Scientist: The target is a PqqD family protein from unclassified Anderseniella: MSQQNIKSDSILIRTSQLPAAELGPDDTVLLDAERGVYYGLEGPARQIWEKLGEETTLDDICNSLIKEYDVERAQCESDTRAFLGELIENGLVKVR

The starting nanobody, numbered sequentially along its chain, is: QVQLQESGGGLVQAGGSLRLSCAASGGTFSRLVMGWFRQAPGKEREFVAASVSEDSPTYYADSVRGRFTISRDNAKNTVYLEMNSLKPEDTAVYYCAAGDIPRGWGSPREEFEFWGQGTQVTVSS

Structure prediction before any mutation:
Amino acid sequence: MSQQNIKSDSILIRTSQLPAAELGPDDTVLLDAERGVYYGLEGPARQIWEKLGEETTLDDICNSLIKEYDVERAQCESDTRAFLGELIENGLVKVR
Amino acid sequence: QVQLQESGGGLVQAGGSLRLSCAASGGTFSRLVMGWFRQAPGKEREFVAASVSEDSPTYYADSVRGRFTISRDNAKNTVYLEMNSLKPEDTAVYYCAAGDIPRGWGSPREEFEFWGQGTQVTVSS
């Protein structure tokens, strides 16, 4: 599924209940035992993952991220869209 | 480059116990997700247990929950698998595996990159 299909107002939410471990205030690791893989979520990625605990949009995620990180809006949208696309491809996030 | 060496396998009667050890060298052990996997003859490799950090919860496959315990000792660069109430279906080669925790904005998905040679566990009825 192409990440290029995520619109700024697409509704996004987690679909996964993978076991999670906190490595500190900034790091989360998700374990996908059936695939023998794991996901490291650090900094902005962890914040995106937390926001996906409720329905949200790319626009809302980026609004939240640019308040805390010194990043251009266009770059934030590009990086976030790519990250969300990977989560969707691995079945961790759903687009409505 | 991380290298892993398992030990502690062997032959045991059903209902018995074994303790596997996996010594790691290279890399920074405290930053490794450590896991145990097993492969029985003619079957695909399956997950057994994982330890993300010394202070975090541990994770188990349903088939071993309550019977197996994973633990790690970061000071000794070693992860352990205590196996109790062993059944013939636990017969397999057991592999220690490890992977780094990625940092930054990159791709979050990682596979266990480092694998030991395996140690045979055989449970007789």

Colleague: Every structure and outcome here is a computed prediction rather than a laboratory measurement.

Scientist: Would F112R be considered an affinity-maturing mutation?

Colleague: No, it erodes predicted affinity. The binder's F112, in CDR3, rests against the target's strand residues L31, G36 and Y38. With arginine, the nanobody has no reliable placement. A flexible, charged side chain probably suits this largely nonpolar patch less well than a flat ring.

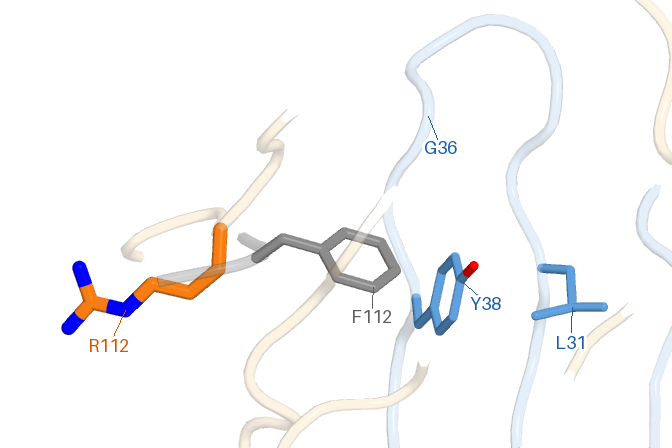
F112R beside target L31, G36 and Y38, with the old side chain gray, the new one orange and target residues blue. These views use one predicted model apiece and draw its polar contacts as dashes; a bond that most other predictions lack is treated as absent in the text.

Scientist: I only have budget for variants that improve binding. Does Y59L/G99N qualify?

Colleague: It doesn't; predicted binding goes down. In CDR2, Y59 lies against target P19, A21 and L31 and hydrogen-bonds to the backbone of A20 and A21. In CDR3, G99's backbone bonds to target Y38. The variant's pose is uncertain. Leucine lacks tyrosine's hydroxyl and asparagine may crowd glycine's spot, so either could be responsible.

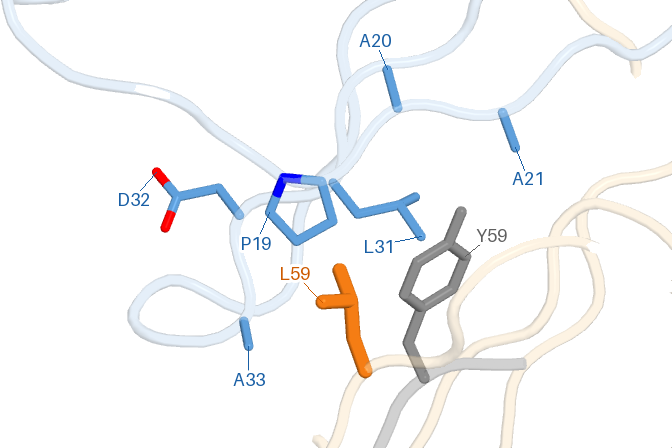
Y59L near target P19, A20, A21 and L31.

Scientist: What's the likely effect of P108G/E111D?

Colleague: Likely no real change, so the parent stays. In CDR3, glycine gives up proline's contacts with target Y39, F83 and E86 but keeps the backbone hydrogen bond to G40. The shorter D111 only grazes target V37, which E111 leaned on, and binder S107 loses its bond to E86. Perhaps the backbone pairing matters more than these side chains.

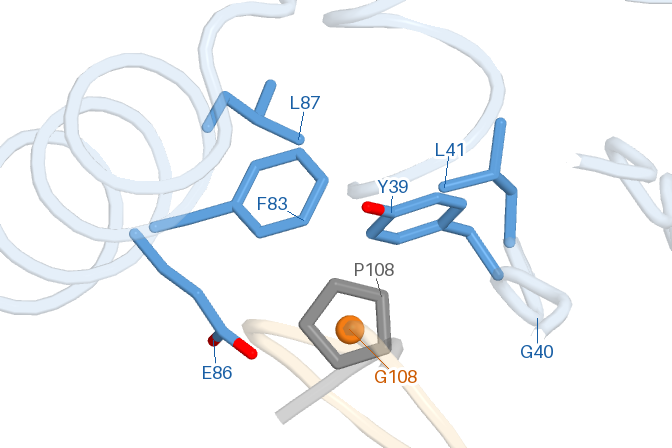
P108G near target Y39, G40, F83 and E86.

Scientist: Does S107T/F112V undermine what the parent already does well?

Colleague: Yes, the prediction says it does. The parent's S107 hydrogen-bonds to E86 on a target helix, while F112 covers the strand patch. No dependable pose emerges for the variant. Valine may be too small to replace the ring, although threonine's part can't be separated.

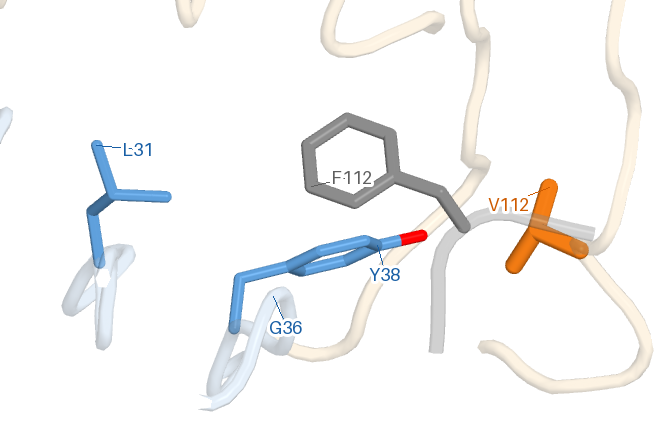
F112V, laid onto the parent's pose, with target L31, G36 and Y38.

Scientist: Give me a call on S56G/S107R: keep, cut, or indifferent?

Colleague: Indifferent; predicted binding is flat, and the parent stands. CDR2's S56 only brushes target A21 and E22, so glycine gives up little. R107 loses serine's bond to target E86 and forms no salt bridge despite its charge. Binder W105 gains contact with target A45 and I48, while R103 loses some with E42, so the shifts may cancel.

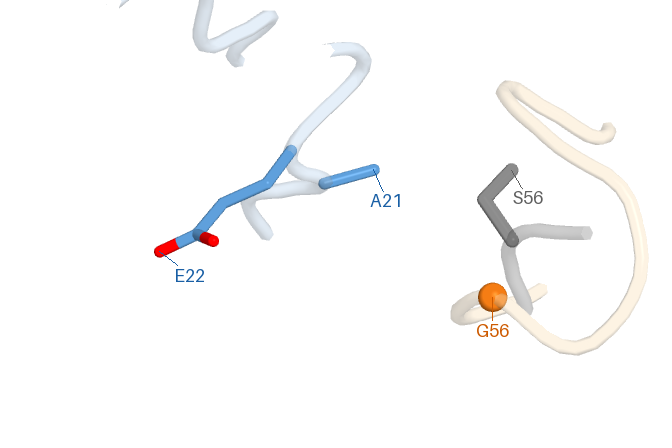
S56G near target A21 and E22.

Scientist: Would S53Y/G106V count as affinity maturation?

Colleague: Yes, predicted affinity matures, and this becomes the parent. In CDR2, Y53 settles against target L23, which serine hardly reached. In CDR3, V106 meets target helix residues D79 and A82, where glycine had no lasting contact. Neighboring W105 adds target A45, I48 and F83. The extra nonpolar coverage plausibly outweighs losses that include S107's bond to target E86.

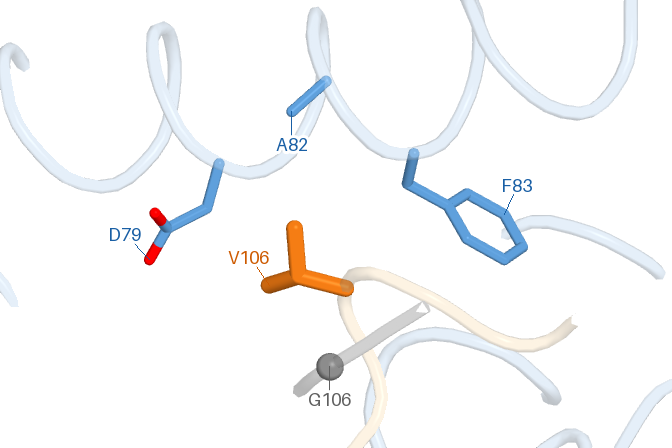
G106V beside target D79, A82 and F83.

Scientist: Does D100R/W105Y earn a place in my budget?

Colleague: It doesn't; predicted binding drops sharply, with no trustworthy pose. The binder's W105 nestles between target helices, against residues including P44, A45, I48 and F83, and tyrosine may fill that space poorly. D100 bonds to target Y38 through its backbone, and reversing its charge might disturb CDR3. Either could explain the drop.

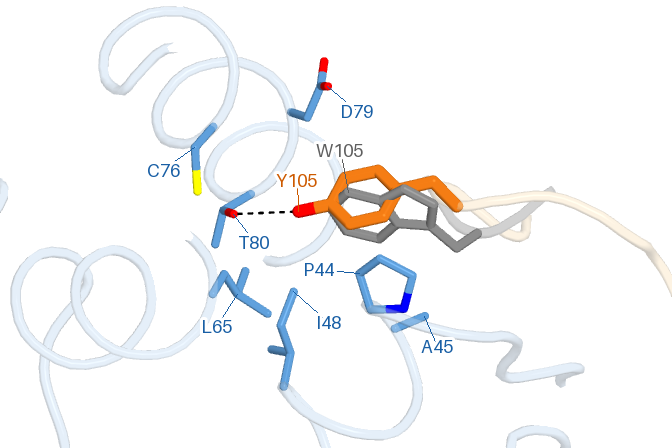
W105Y among target P44, A45, I48, D79 and T80.

Scientist: What's the likely effect of E110H?

Colleague: Likely a gain in binding, so it joins the parent. Like glutamate, this CDR3 histidine pairs backbones with target Y38 and lies against it. Elsewhere, binder V52 gains target L23 and R109 gains E86, while other contacts fade. Removing a negative charge may help against this acidic target, but the local contacts don't explain the gain.

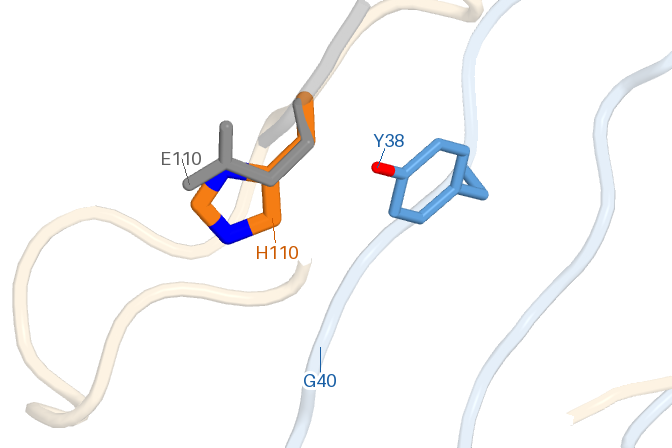
E110H beside target Y38 and G40.

Scientist: Does S56H/F112H undermine the parent's strengths?

Colleague: Yes, severely in the prediction, which finds no convincing pose. The parent's S56 has no steady partner, whereas F112 touches target L31, G36 and Y38 and pairs backbones with G36. I suspect histidine's smaller, more polar ring is a poor substitute there, though H56 could contribute.

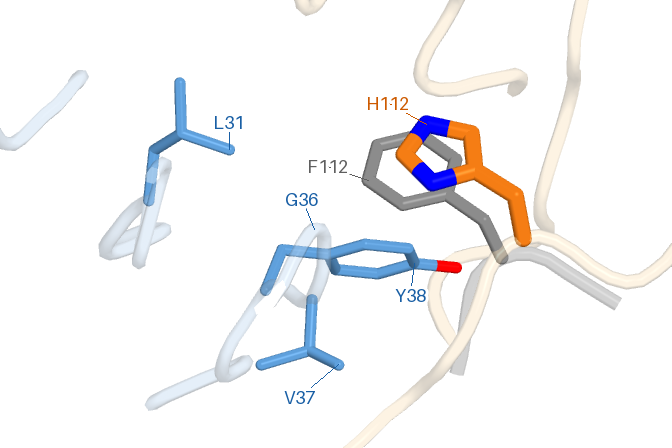
F112H near target L31, G36, V37 and Y38.

Scientist: Keep, cut, or indifferent on Y53S/S107H?

Colleague: Keep; predicted binding improves, giving a new parent. Returning to serine at 53 trades tyrosine's contact with target L23 for a hydrogen bond to the backbone of E22. H107 hydrogen-bonds to target E86, which S107 had nearly stopped touching. Both new bonds may help, and the earlier gain apparently survives without Y53.

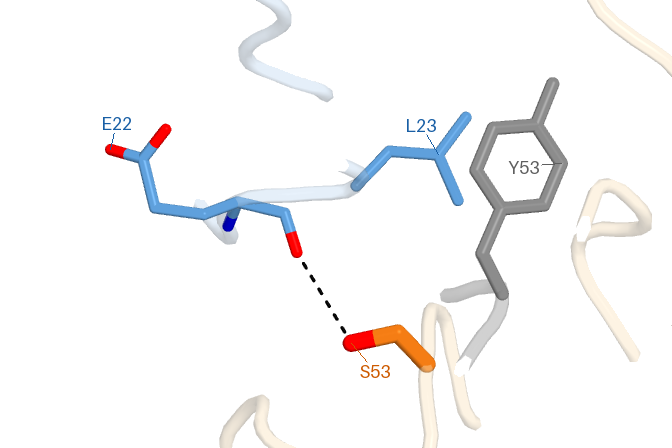
Y53S beside target E22 and L23.

Scientist: Would G99L/E111S be an affinity-maturing change?

Colleague: No, predicted affinity erodes badly, and the pose becomes uncertain. The binder's E111 only skims target V37 and Y38, while G99's backbone bonds to Y38. Both variants that enlarge G99 fare worse, suggesting little room there, but each carries a second mutation.

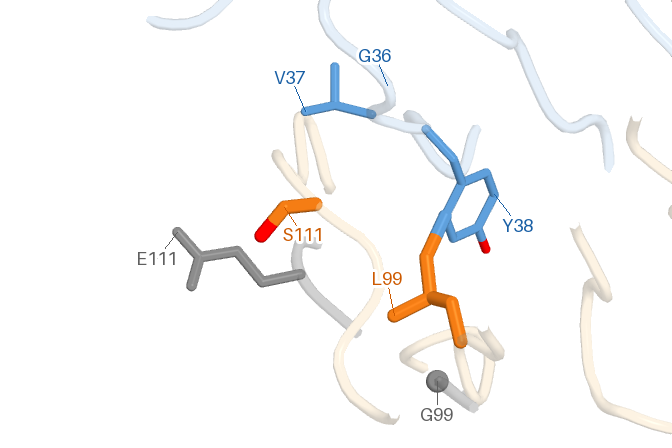
G99L/E111S near target G36, V37 and Y38.

Scientist: Is Y59Q/V106P worth the budget?

Colleague: No; predicted binding falls steeply. Q59 still touches target P19 and L31 but loses tyrosine's contact with A21 and its bond to A20's backbone. P106 keeps target A82 and swaps D79 for F83, while framework F47 loses target L31. A weaker grip around position 59 could explain it, as could proline constraining CDR3.

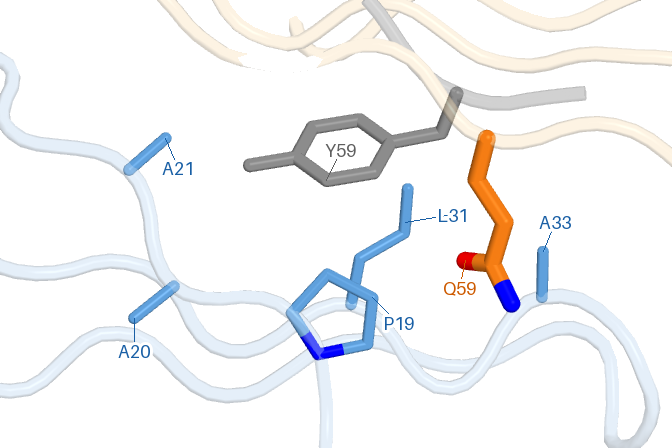
Y59Q near target P19, A20, A21 and L31.

Scientist: What should I expect from W105L/H110I?

Colleague: Likely a large loss in binding, with no settled pose. Leucine probably can't span target P44, A45, I48, D79 and F83 as tryptophan does. Branched isoleucine might also disturb the way H110 pairs with target Y38, so W105L can't take all the blame.

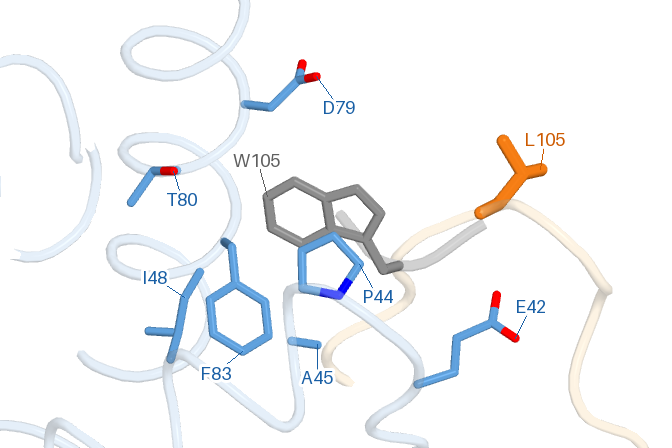
W105L, laid onto the parent's pose, with target P44, A45, I48, D79 and F83.

Scientist: Does F112D undermine what the parent does well?

Colleague: Yes, predicted binding is far weaker. The parent's F112 sits against target G36 and Y38, and with aspartate the placement is unreliable. This mutation stands alone, so it ties the loss to position 112. A short, charged group probably can't replace the ring's contact with Y38.

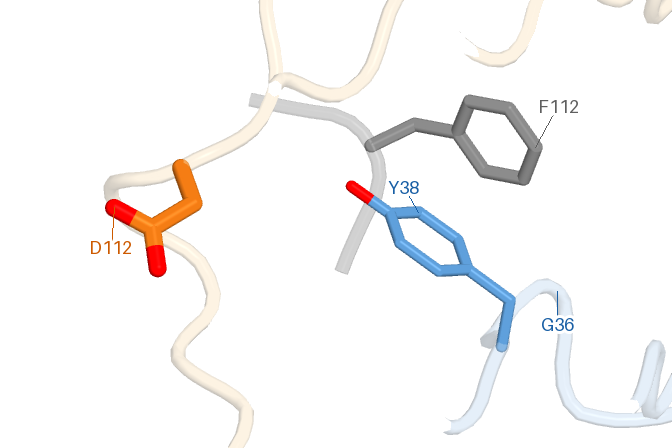
F112D, laid onto the parent's pose, with target G36 and Y38.

Scientist: What's your call on E54S?

Colleague: Indifferent; predicted binding holds level, and the parent is unchanged. Neither side chain at this CDR2 position keeps contact with the target. Removing a negative charge evidently isn't enough to help at every position.

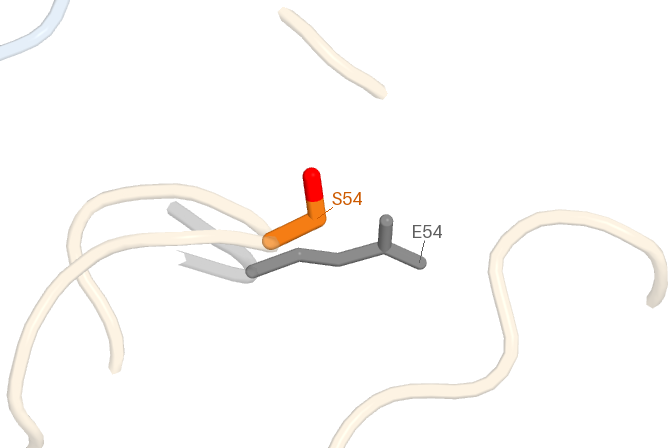
E54S, with no target residue close enough to be drawn.

Scientist: Would V106L/P108D mature affinity?

Colleague: No, predicted affinity drops heavily, leaving no credible pose. The binder's V106 fits against target D79 and A82, and P108 against Y39, F83 and E86. Glycine at 108 is tolerated in an earlier trial, so aspartate's charge near F83 and acidic E86 seems a likelier problem than losing proline. The longer leucine may also crowd the helix.

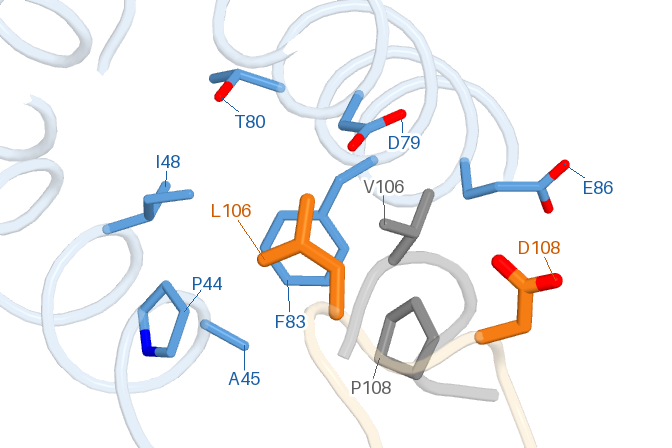
V106L/P108D near target D79, T80, F83 and E86.

Scientist: Does F112E qualify for my budget?

Colleague: It doesn't; predicted binding goes far down. F112's contacts with target G36 and Y38 again give way to an uncertain pose. Glutamate's extra length over aspartate brings no rescue, and arginine also fares worse, so the position seems to want a nonpolar ring rather than either charge.

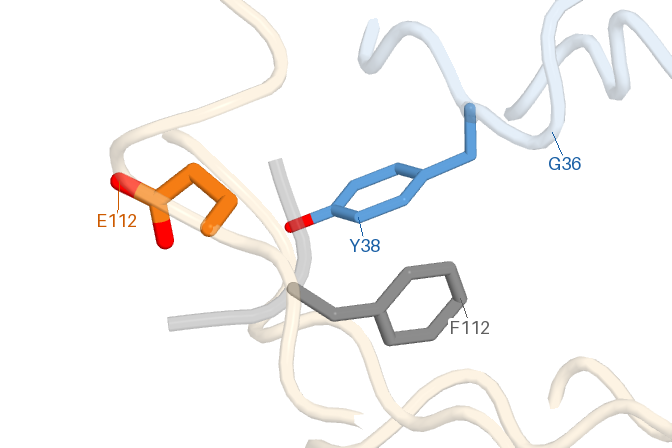
F112E beside target G36 and Y38.

Scientist: What's the likely effect of V33I/T58P?

Colleague: Likely a gain in binding, and both enter the parent. In CDR1, V33 touches target Y38, and the longer isoleucine also reaches V29. Position 58 in CDR2 has no steady contact either way, though proline might stiffen the loop. Binder R109 gains target V37, while G99 and I101 lose their links to Y38. Isoleucine's reach is a plausible cause, but it isn't isolated.

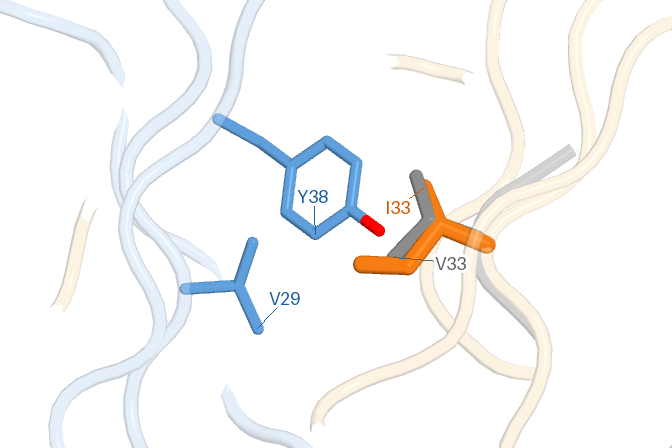
V33I beside target V29 and Y38.

Scientist: Does G104K undermine the parent's hold on the target?

Colleague: No, it builds on it in the prediction and is carried forward. This CDR3 position keeps its backbone hydrogen bond to the target's loop residue E42. Binder R31 now touches target L23 and bonds to its backbone, and Y59 gains target A33. Positive charge may suit the acidic surroundings, but lysine shows no salt bridge, so the cause is unclear.

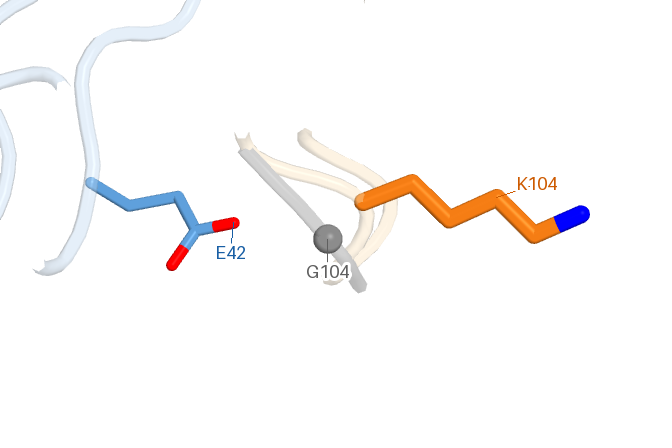
G104K beside target E42.

Scientist: Which design comes out best overall?

Colleague: The one carrying V33I/T58P/G104K/G106V/S107H/E110H. It is predicted to bind far better than the start, with a confidently modelled interface. Its sequence is: QVQLQESGGGLVQAGGSLRLSCAASGGTFSRLIMGWFRQAPGKEREFVAASVSEDSPPYYADSVRGRFTISRDNAKNTVYLEMNSLKPEDTAVYYCAAGDIPRKWVHPRHEFEFWGQGTQVTVSS

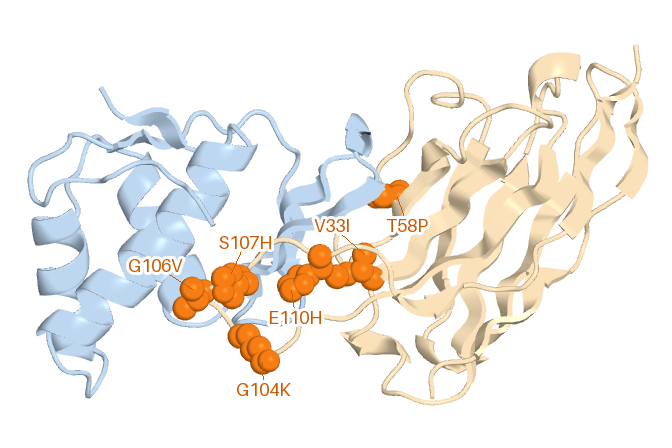
The final complex, with the target pale blue, the binder pale orange and side chains that differ from the start as orange spheres.

Scientist: So what does this target want from a binder?

Colleague: The predictions favor a CDR3 whose backbone runs along the target's strand, with binder 108 bonding to G40 and 110 to Y38. They favor phenylalanine at 112 against target Y38, the best-supported side-chain preference. Paired mutations also point to tryptophan at 105 between the helices and tyrosine at 59 over target P19 and L31.

Around those anchors, the favored design has isoleucine at 33 reaching target V29, valine at 106 against A82, and hydrogen-bonding side chains at 53 and 107 for E22's backbone and for E86. Histidine at 110 and lysine at 104 each improve predicted binding alone, and binder R31 and R103 form salt bridges with target D27. The predictions argue against charge at 112 and, less firmly, against shrinking W105, replacing Y59, enlarging G99 or placing an acid at 108.